The target was a bacterial addiction module toxin of the HicA family.

Target sequence: MSKVRPLPYREVIKKLRKLGFILRRTTGGSHEIWWNENTKKTCVVPHHREVATGTLKNIIRQTGVNEEKFLSV

Starting minibinder sequence: QEFRFDLNSERNEERAEEGAALALLNPDDERLFRRYYRLARRYLQAAEAQGRRSEILEEIARLLEQAEEFAEEQQQ

The predicted pose of the binder on its target:
């Protein structure tokens, strides 16, 4: 069973940084593109105060780590 | 007559990048994925056909490549 729940944007980017992602660009809309030079993974994050569960699951999938790892960092 | 994008418009390039990002973020919404993927793919193909290069075009290509990987996983 997935334990993913909505998280504040601030918590999401804090975890991304711990995983080695850095902010690469902001699109012309309301999305940010984060990049991990070591894994060569791209992660798209919407710039919303709170990241809904479905979106967060897709963000975690983009990071390349499993949900347990992402939530524990 | 070729389908044309205004390749000198920052707005169109930004729209294509946003489309690629939305395709990657919404792999489970097949209708949205197809719409955004095709928009971004058409722009990238048009820009490449005209020999255009930019950091944004490279980013679009990376986003679409990762979106394709997610779409392939959905087929299983």

All structures and binding outcomes described here were computed predictions, with no experimental measurements behind them.

In trial 1, binding to the target under A21S/L63I was predicted to be roughly preserved. Binder Ser21 kept alanine's contact with target Val44 and added a hydrogen bond to His31, while Ile63 rested on target Thr42, which leucine had only grazed. Binder Glu18, however, lost its hydrogen bond to target Thr27, so gains and losses may have cancelled. The starting design remained the running best.

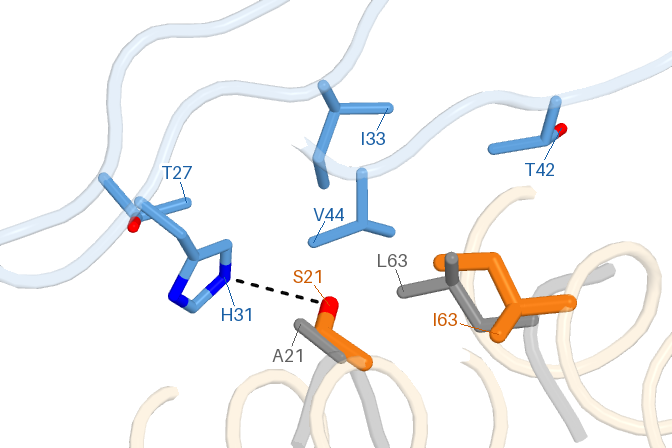
A21S/L63I beside target Thr27, His31, Ile33, Thr42 and Val44, with old side chains gray, new ones orange and target residues blue. Each close-up shows one of several predicted models, with close polar atoms joined by dashes; a bond that most other predictions lack is treated as absent in the text.

In trial 2, the A21S/Q66R variant's predicted engagement with the target fell sharply. Binder Ala21 had touched target Val44, and Gln66 had hydrogen-bonded to the backbone of target Thr42. The variant could not be placed reliably on the target, leaving no new contacts to explain the loss, and it was discarded.

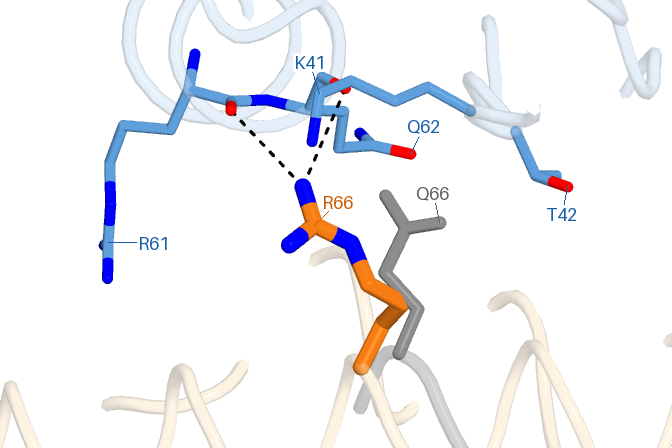
Q66R beside target Lys41, Thr42, Arg61 and Gln62.

In trial 3, computed binding after I56V/Q74L was stronger. Both positions lay in the binder's third helix. Val56 only brushed target Arg25, against which isoleucine had packed, and Leu74 made as little contact with target Arg61 as glutamine had. Binder Phe70 and Glu73 also lost a backbone hydrogen bond and a salt bridge, respectively, to Arg61. The contacts did not explain the gain, but the variant became the running best.

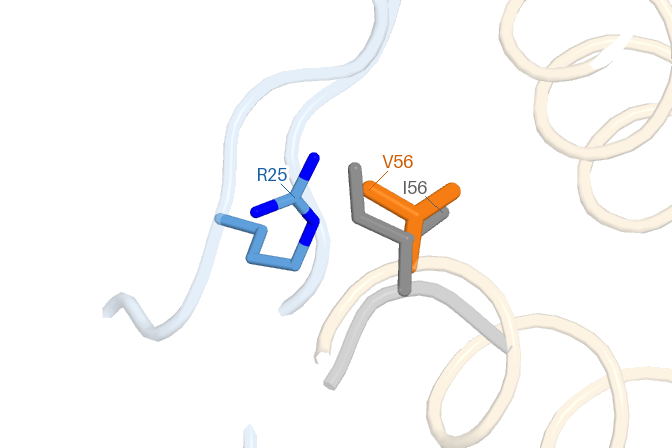
I56V beside target Arg25.

In trial 4, per the model, E18H/L24S/P27S/V56W greatly impaired recognition of the target. Binder Glu18 had hydrogen-bonded to target Thr27 and His31, and Leu24 had lain against target Val44 and Gln62, whereas binder Pro27 and Val56 had been peripheral. No dependable complex emerged. Losing the glutamate's bonds or introducing a bulky tryptophan could have been costly, but the four effects were inseparable, and none of the substitutions was kept.

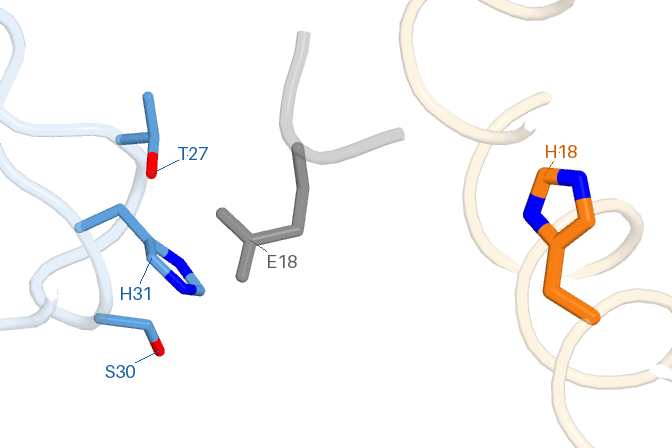
E18H laid onto the earlier design's pose, near target Thr27, Ser30 and His31.

In trial 5, E17L/L24A greatly improved predicted affinity for the target. In the binder's first helix, Leu17 kept glutamate's contact with target Thr27 but gave up its contact with Ile33 and its salt bridge to Arg25. Binder Glu55 and Glu59 paired with that arginine instead. Ala24 largely withdrew from target Val44 and Gln62. Leucine may have covered Thr27 without the cost of stripping water from a charge, although neither substitution was tested alone. Both entered the running best.

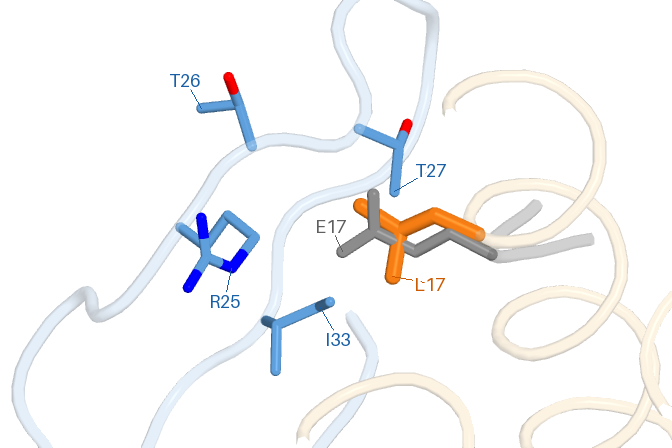
E17L beside target Arg25, Thr26, Thr27 and Ile33.

In trial 6, binding under P27V/E59F/L63I/Q66R was predicted to improve. Binder Phe59 traded glutamate's salt bridges for packing across target Arg24, Arg25, Ile33, Trp35 and Thr42, while binder Glu55 paired with Arg24. Ile63 settled against target Ile33, Thr42 and Val44, which leucine had scarcely reached. An aromatic ring and a branched aliphatic side chain plausibly suited these strands, where even the arginines offered nonpolar stems.

In the binder's loop, Val27 met target Arg61, whereas proline had only skimmed Asn58. Binder Arg66 retained glutamine's hydrogen bond to the backbone of target Thr42, bonded to the Gln62 backbone too, and lay against Gln62 and Lys41 despite the lysine's like charge. All four substitutions were carried forward, with the credit shared.

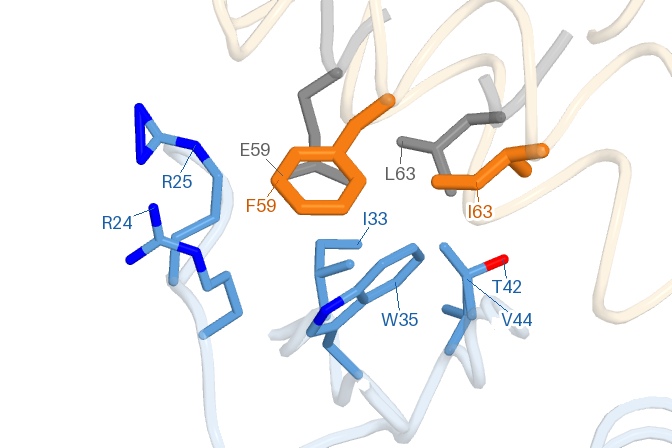
E59F/L63I beside target Arg24, Arg25, Ile33, Trp35, Thr42 and Val44.

In trial 7, the L17D/A21S variant's modelled engagement faded severely. Binder Leu17 had covered target Thr27 and Ile33 in the running best, and Ala21 had fitted against target His31 and Val44. The variant had no trustworthy placement and was dropped. Since Ser21 had been tolerated in trial 1, suspicion fell on a short, charged aspartate beside the target's isoleucine, though trial 2 left the serine in doubt as well.

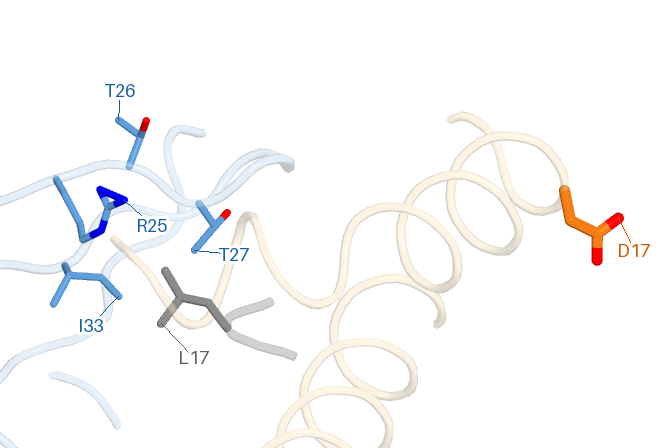
L17D laid onto the earlier design's pose, near target Arg25, Thr26, Thr27 and Ile33.

In trial 8, predicted binding after L17D/F59E was far weaker. The substitutions put carboxylates in place of two nonpolar binder side chains that had both touched target Ile33. No reliable bound structure was obtained, so loss of hydrophobic cover was only an inference. The running best stood.

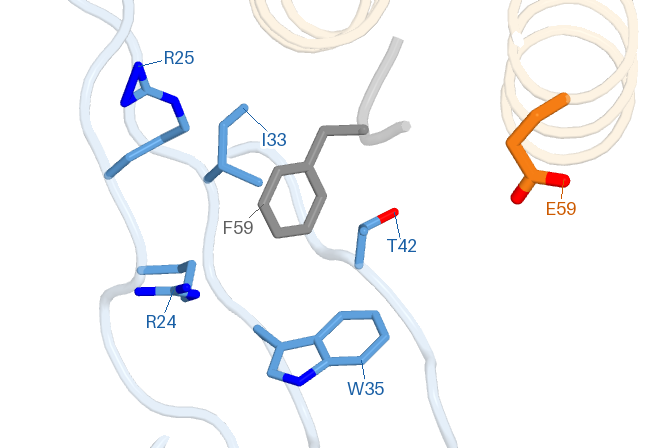
F59E laid onto the earlier design's pose, near target Arg24, Arg25, Ile33, Trp35 and Thr42.

In trial 9, the model indicated that E14S/E18D/V27D/F59E severely impaired recognition. Binder Glu14 had been marginal, but the other changes shortened the hydrogen-bond partner of target Thr27 and His31, replaced the valine against target Arg61, and removed the ring spanning the target's strands. Without a credible complex, the blame could not be divided. The variant was set aside.

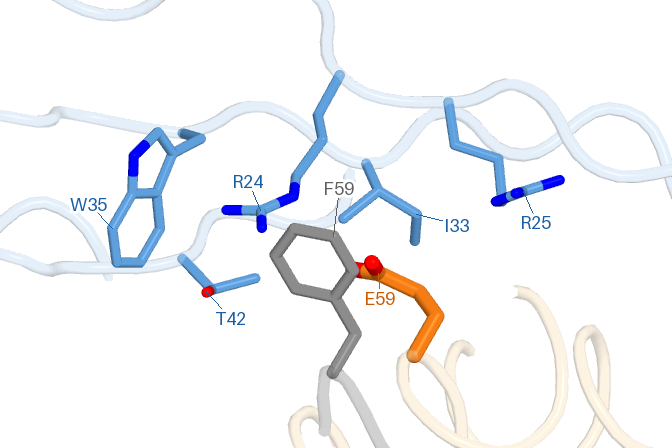
F59E beside target Arg24, Arg25, Ile33, Trp35 and Thr42.

In trial 10, A24S/L25T/V27Y/R66W greatly weakened computed affinity. Binder Ser24 gained hydrogen bonds with target Asn58 and Gln62, and Tyr27 leaned on Asn58 instead of Arg61. Thr25, however, lost leucine's packing against target Val44 and Pro46 and its backbone bond to Asn58. Trp66 touched target Arg61 and Gln62 without arginine's hydrogen bonds, and binder Ala21 and Ile63 also lost packing. The new polar contacts apparently could not repay these losses, and the running best was retained.

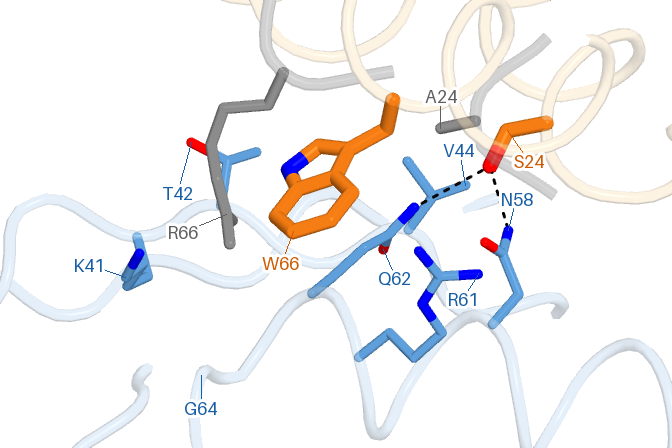
R66W/A24S beside target Lys41, Thr42, Val44, Asn58, Arg61 and Gln62.

In trial 11, binding under L17A/E55T was predicted to be heavily impaired. Alanine offered less reach toward target Thr27 and Ile33 than leucine, and threonine could not reproduce binder Glu55's salt bridge with target Arg24. Either change might have mattered, but the binding geometry was too uncertain to tell. Neither was kept.

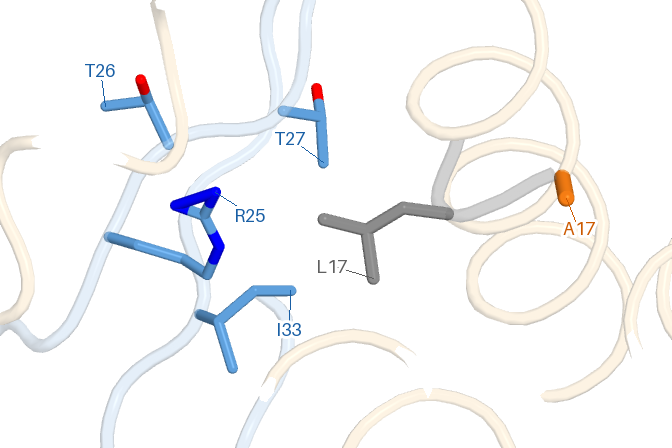
L17A laid onto the earlier design's pose, near target Arg25, Thr26, Thr27 and Ile33.

In trial 12, the A21V/R66W variant's expected engagement dropped steeply. Valine may have crowded the space that binder Ala21 occupied against target His31 and Val44, while tryptophan lacked the flexible, multiple hydrogen-bond donors of binder Arg66. No convincing complex was available to check either idea. As in trial 10, Trp66 came with another change, and the variant was rejected.

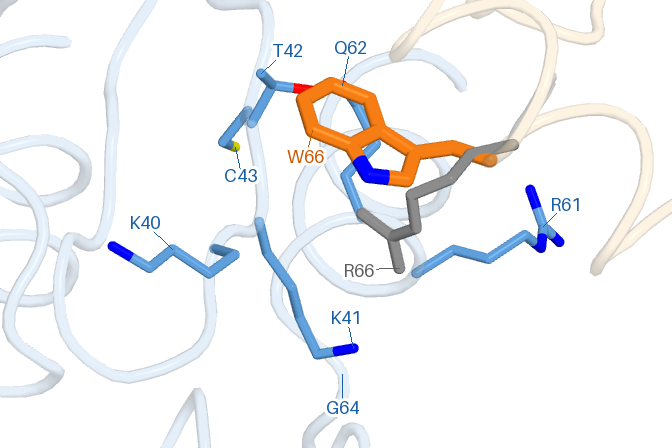
R66W laid onto the earlier design's pose, near target Lys41, Thr42, Arg61 and Gln62.

In trial 13, computed binding after E14N/L22T was about the same. Binder Asn14 touched target Thr27, whereas glutamate had only skirted Gly28, and Thr22 lost most of leucine's contact with target His31. Binder Glu18 added hydrogen bonds to target Ser30. Positions 14 and 22 thus seemed tolerant, unless their effects offset each other. The running best was unchanged.

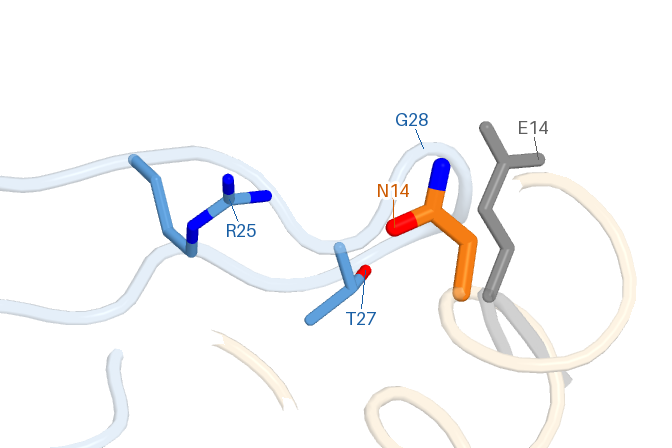
E14N beside target Arg25, Thr27 and Gly28.

In trial 14, per the model, F59E/R62E strongly impaired recognition. Binder Glu59 formed a salt bridge with target Arg25 but lost the ring's broad packing, and Glu62 lost arginine's contact with target Trp35. Binder Ile63 and Arg66 shed contacts too. Adding negative charge near an arginine-rich surface seemed a poor exchange for covering Trp35 and its neighbours, and the pair was discarded.

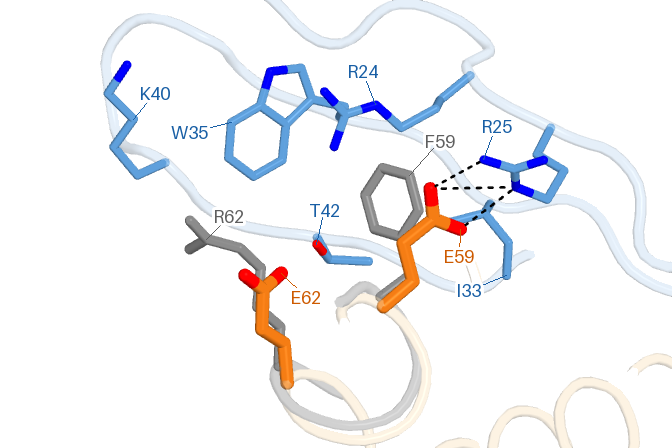
F59E/R62E beside target Arg24, Arg25, Ile33, Trp35, Lys40 and Thr42.

In trial 15, V27E/F59Y sharply weakened predicted affinity. Glutamate might in principle have paired with target Arg61, which binder Val27 had touched, and tyrosine added only a hydroxyl to binder Phe59. Yet no well-defined complex resulted. The hydroxyl may have fitted poorly against the target's strands, or the loop may have disfavored an acid. The variant was not carried forward.

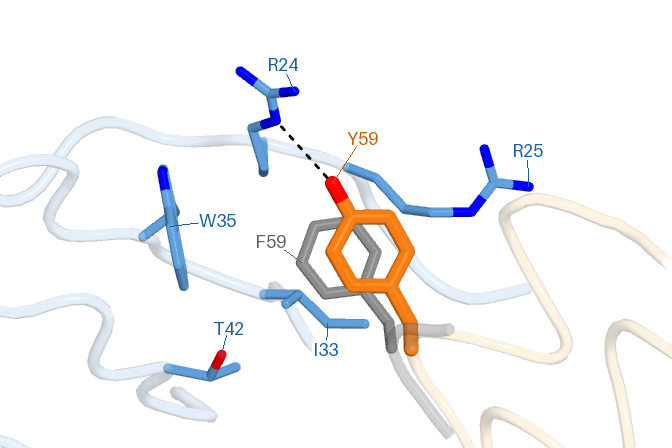
F59Y beside target Arg24, Arg25, Ile33, Trp35 and Thr42.

In trial 16, modelled binding under E14K/V56F/F59Y/L74F was greatly impaired. Binder Lys14 stayed peripheral, Phe56 kept valine's contact with target Arg25, and Phe74 reached target Arg61. Tyr59 still met target Trp35 and Thr42 but no longer packed against Arg24, Arg25 or Ile33. Together with trial 15, this suggested that tyrosine was a poor stand-in for phenylalanine, although neither trial isolated it. The running best stood.

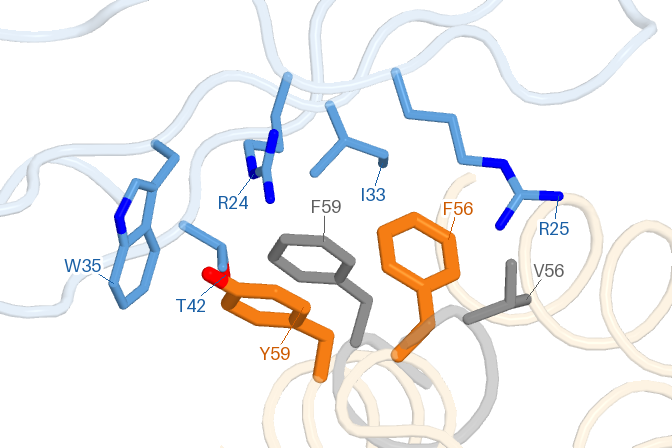
F59Y/V56F beside target Arg24, Arg25, Ile33, Trp35 and Thr42.

In trial 17, the R62V/F70Q variant's predicted engagement declined. Binder Val62 lacked arginine's contact with target Trp35, and binder Phe59 also lost touch with that tryptophan. Gln70 stayed against target Arg61 and hydrogen-bonded to its backbone, but gave up phenylalanine's contact with target Gln62. Reduced packing at both sites may have outweighed the new contacts. Neither substitution was retained.

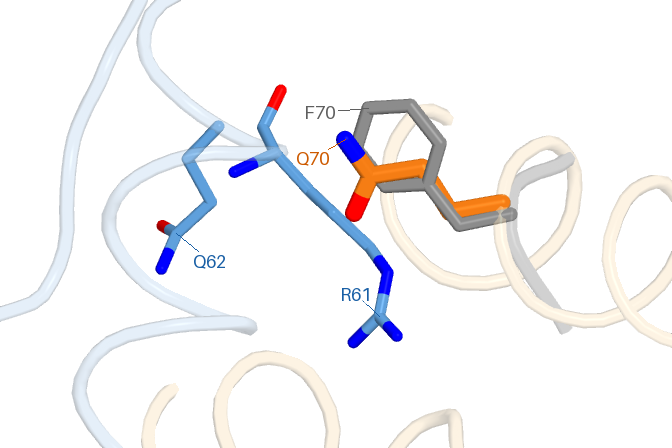
F70Q beside target Arg61 and Gln62.

In trial 18, computed binding after E18M/F70Y was much weaker. Methionine was ill equipped to replace binder Glu18's hydrogen bonds to target Thr27 and His31, and tyrosine added a hydroxyl to the ring beside target Arg61 and Gln62. The variant could not be positioned with confidence and was dropped. The result fitted a need for glutamate at position 18, as did trials 4 and 9, without proving it.

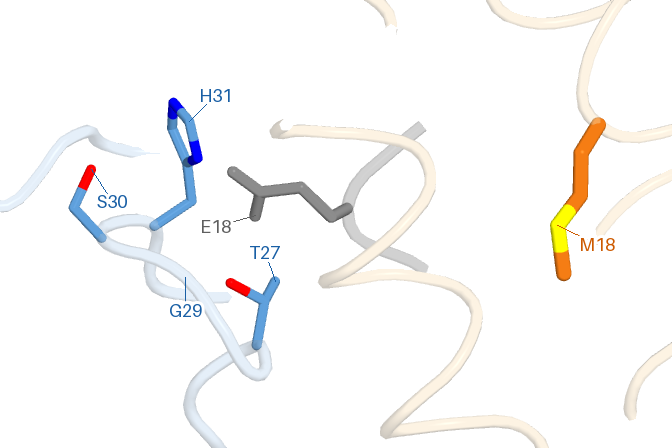
E18M laid onto the earlier design's pose, near target Thr27, Gly29, Ser30 and His31.

In trial 19, F59E/I63L weakened predicted affinity. It restored two starting residues: binder Glu59 formed salt bridges with target Arg24 and Arg25 and touched Ile33, but missed Trp35 and Thr42, while Leu63 packed only against target Val44. Binder Glu55 also lost its salt bridge. This partial reversal of trial 6 supported the value of Phe59 and Ile63 as a pair, and both stayed in the running best.

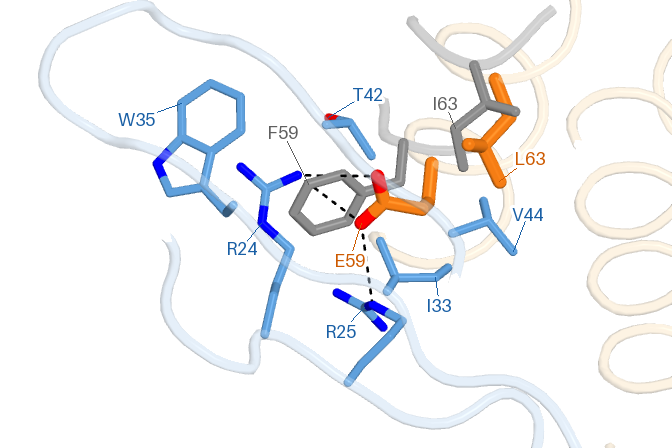
F59E/I63L beside target Arg24, Arg25, Ile33, Trp35, Thr42 and Val44.

The best design overall came from trial 6 and carried E17L/L24A/P27V/I56V/E59F/L63I/Q66R/Q74L. Its interface was confidently modelled, and its predicted binding was far better than that of the starting design.

Final sequence: QEFRFDLNSERNEERALEGAALAALNVDDERLFRRYYRLARRYLQAAEAQGRRSEVLEFIARILERAEEFAEELQQ

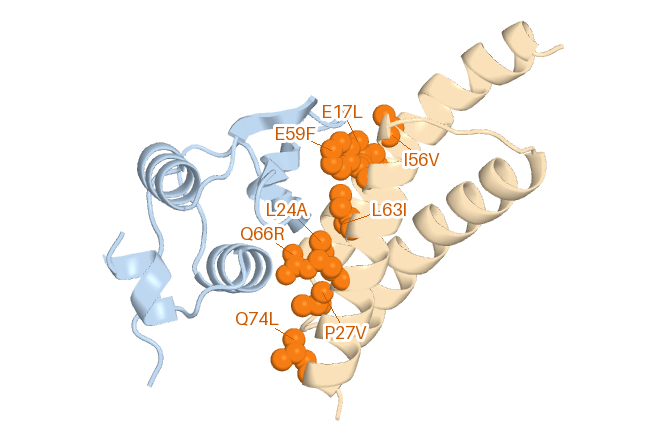
The final complex, with the target pale blue, the binder pale orange and side chains that differ from the start as orange spheres.

The predictions favored a binder whose first and third helices covered the target's strands with nonpolar side chains. Phenylalanine at binder position 59 and isoleucine at 63 together spanned target Ile33, Trp35, Thr42 and Val44. Leucines at 17 and 25 extended the cover to target Thr27 and Pro46, with a small alanine at 21 between them. Binder Arg62 lay against target Trp35, while binder Val27 and Phe70 met target Arg61. The favored polar residues had specific partners: binder Glu18 bonded to target Thr27 and His31, Glu55 to target Arg24, and Arg66 to the target backbone at Thr42 and Gln62.

The predictions disfavored aspartate or alanine at binder position 17, replacement of Glu18, acids at 27, glutamate or tyrosine at 59, and tryptophan at 66, although each was judged alongside other substitutions. Positions 14 and 22 appeared more forgiving. In general, a new salt bridge or hydrogen bond was not enough to improve predicted binding when it came at the expense of packing on the target's strands.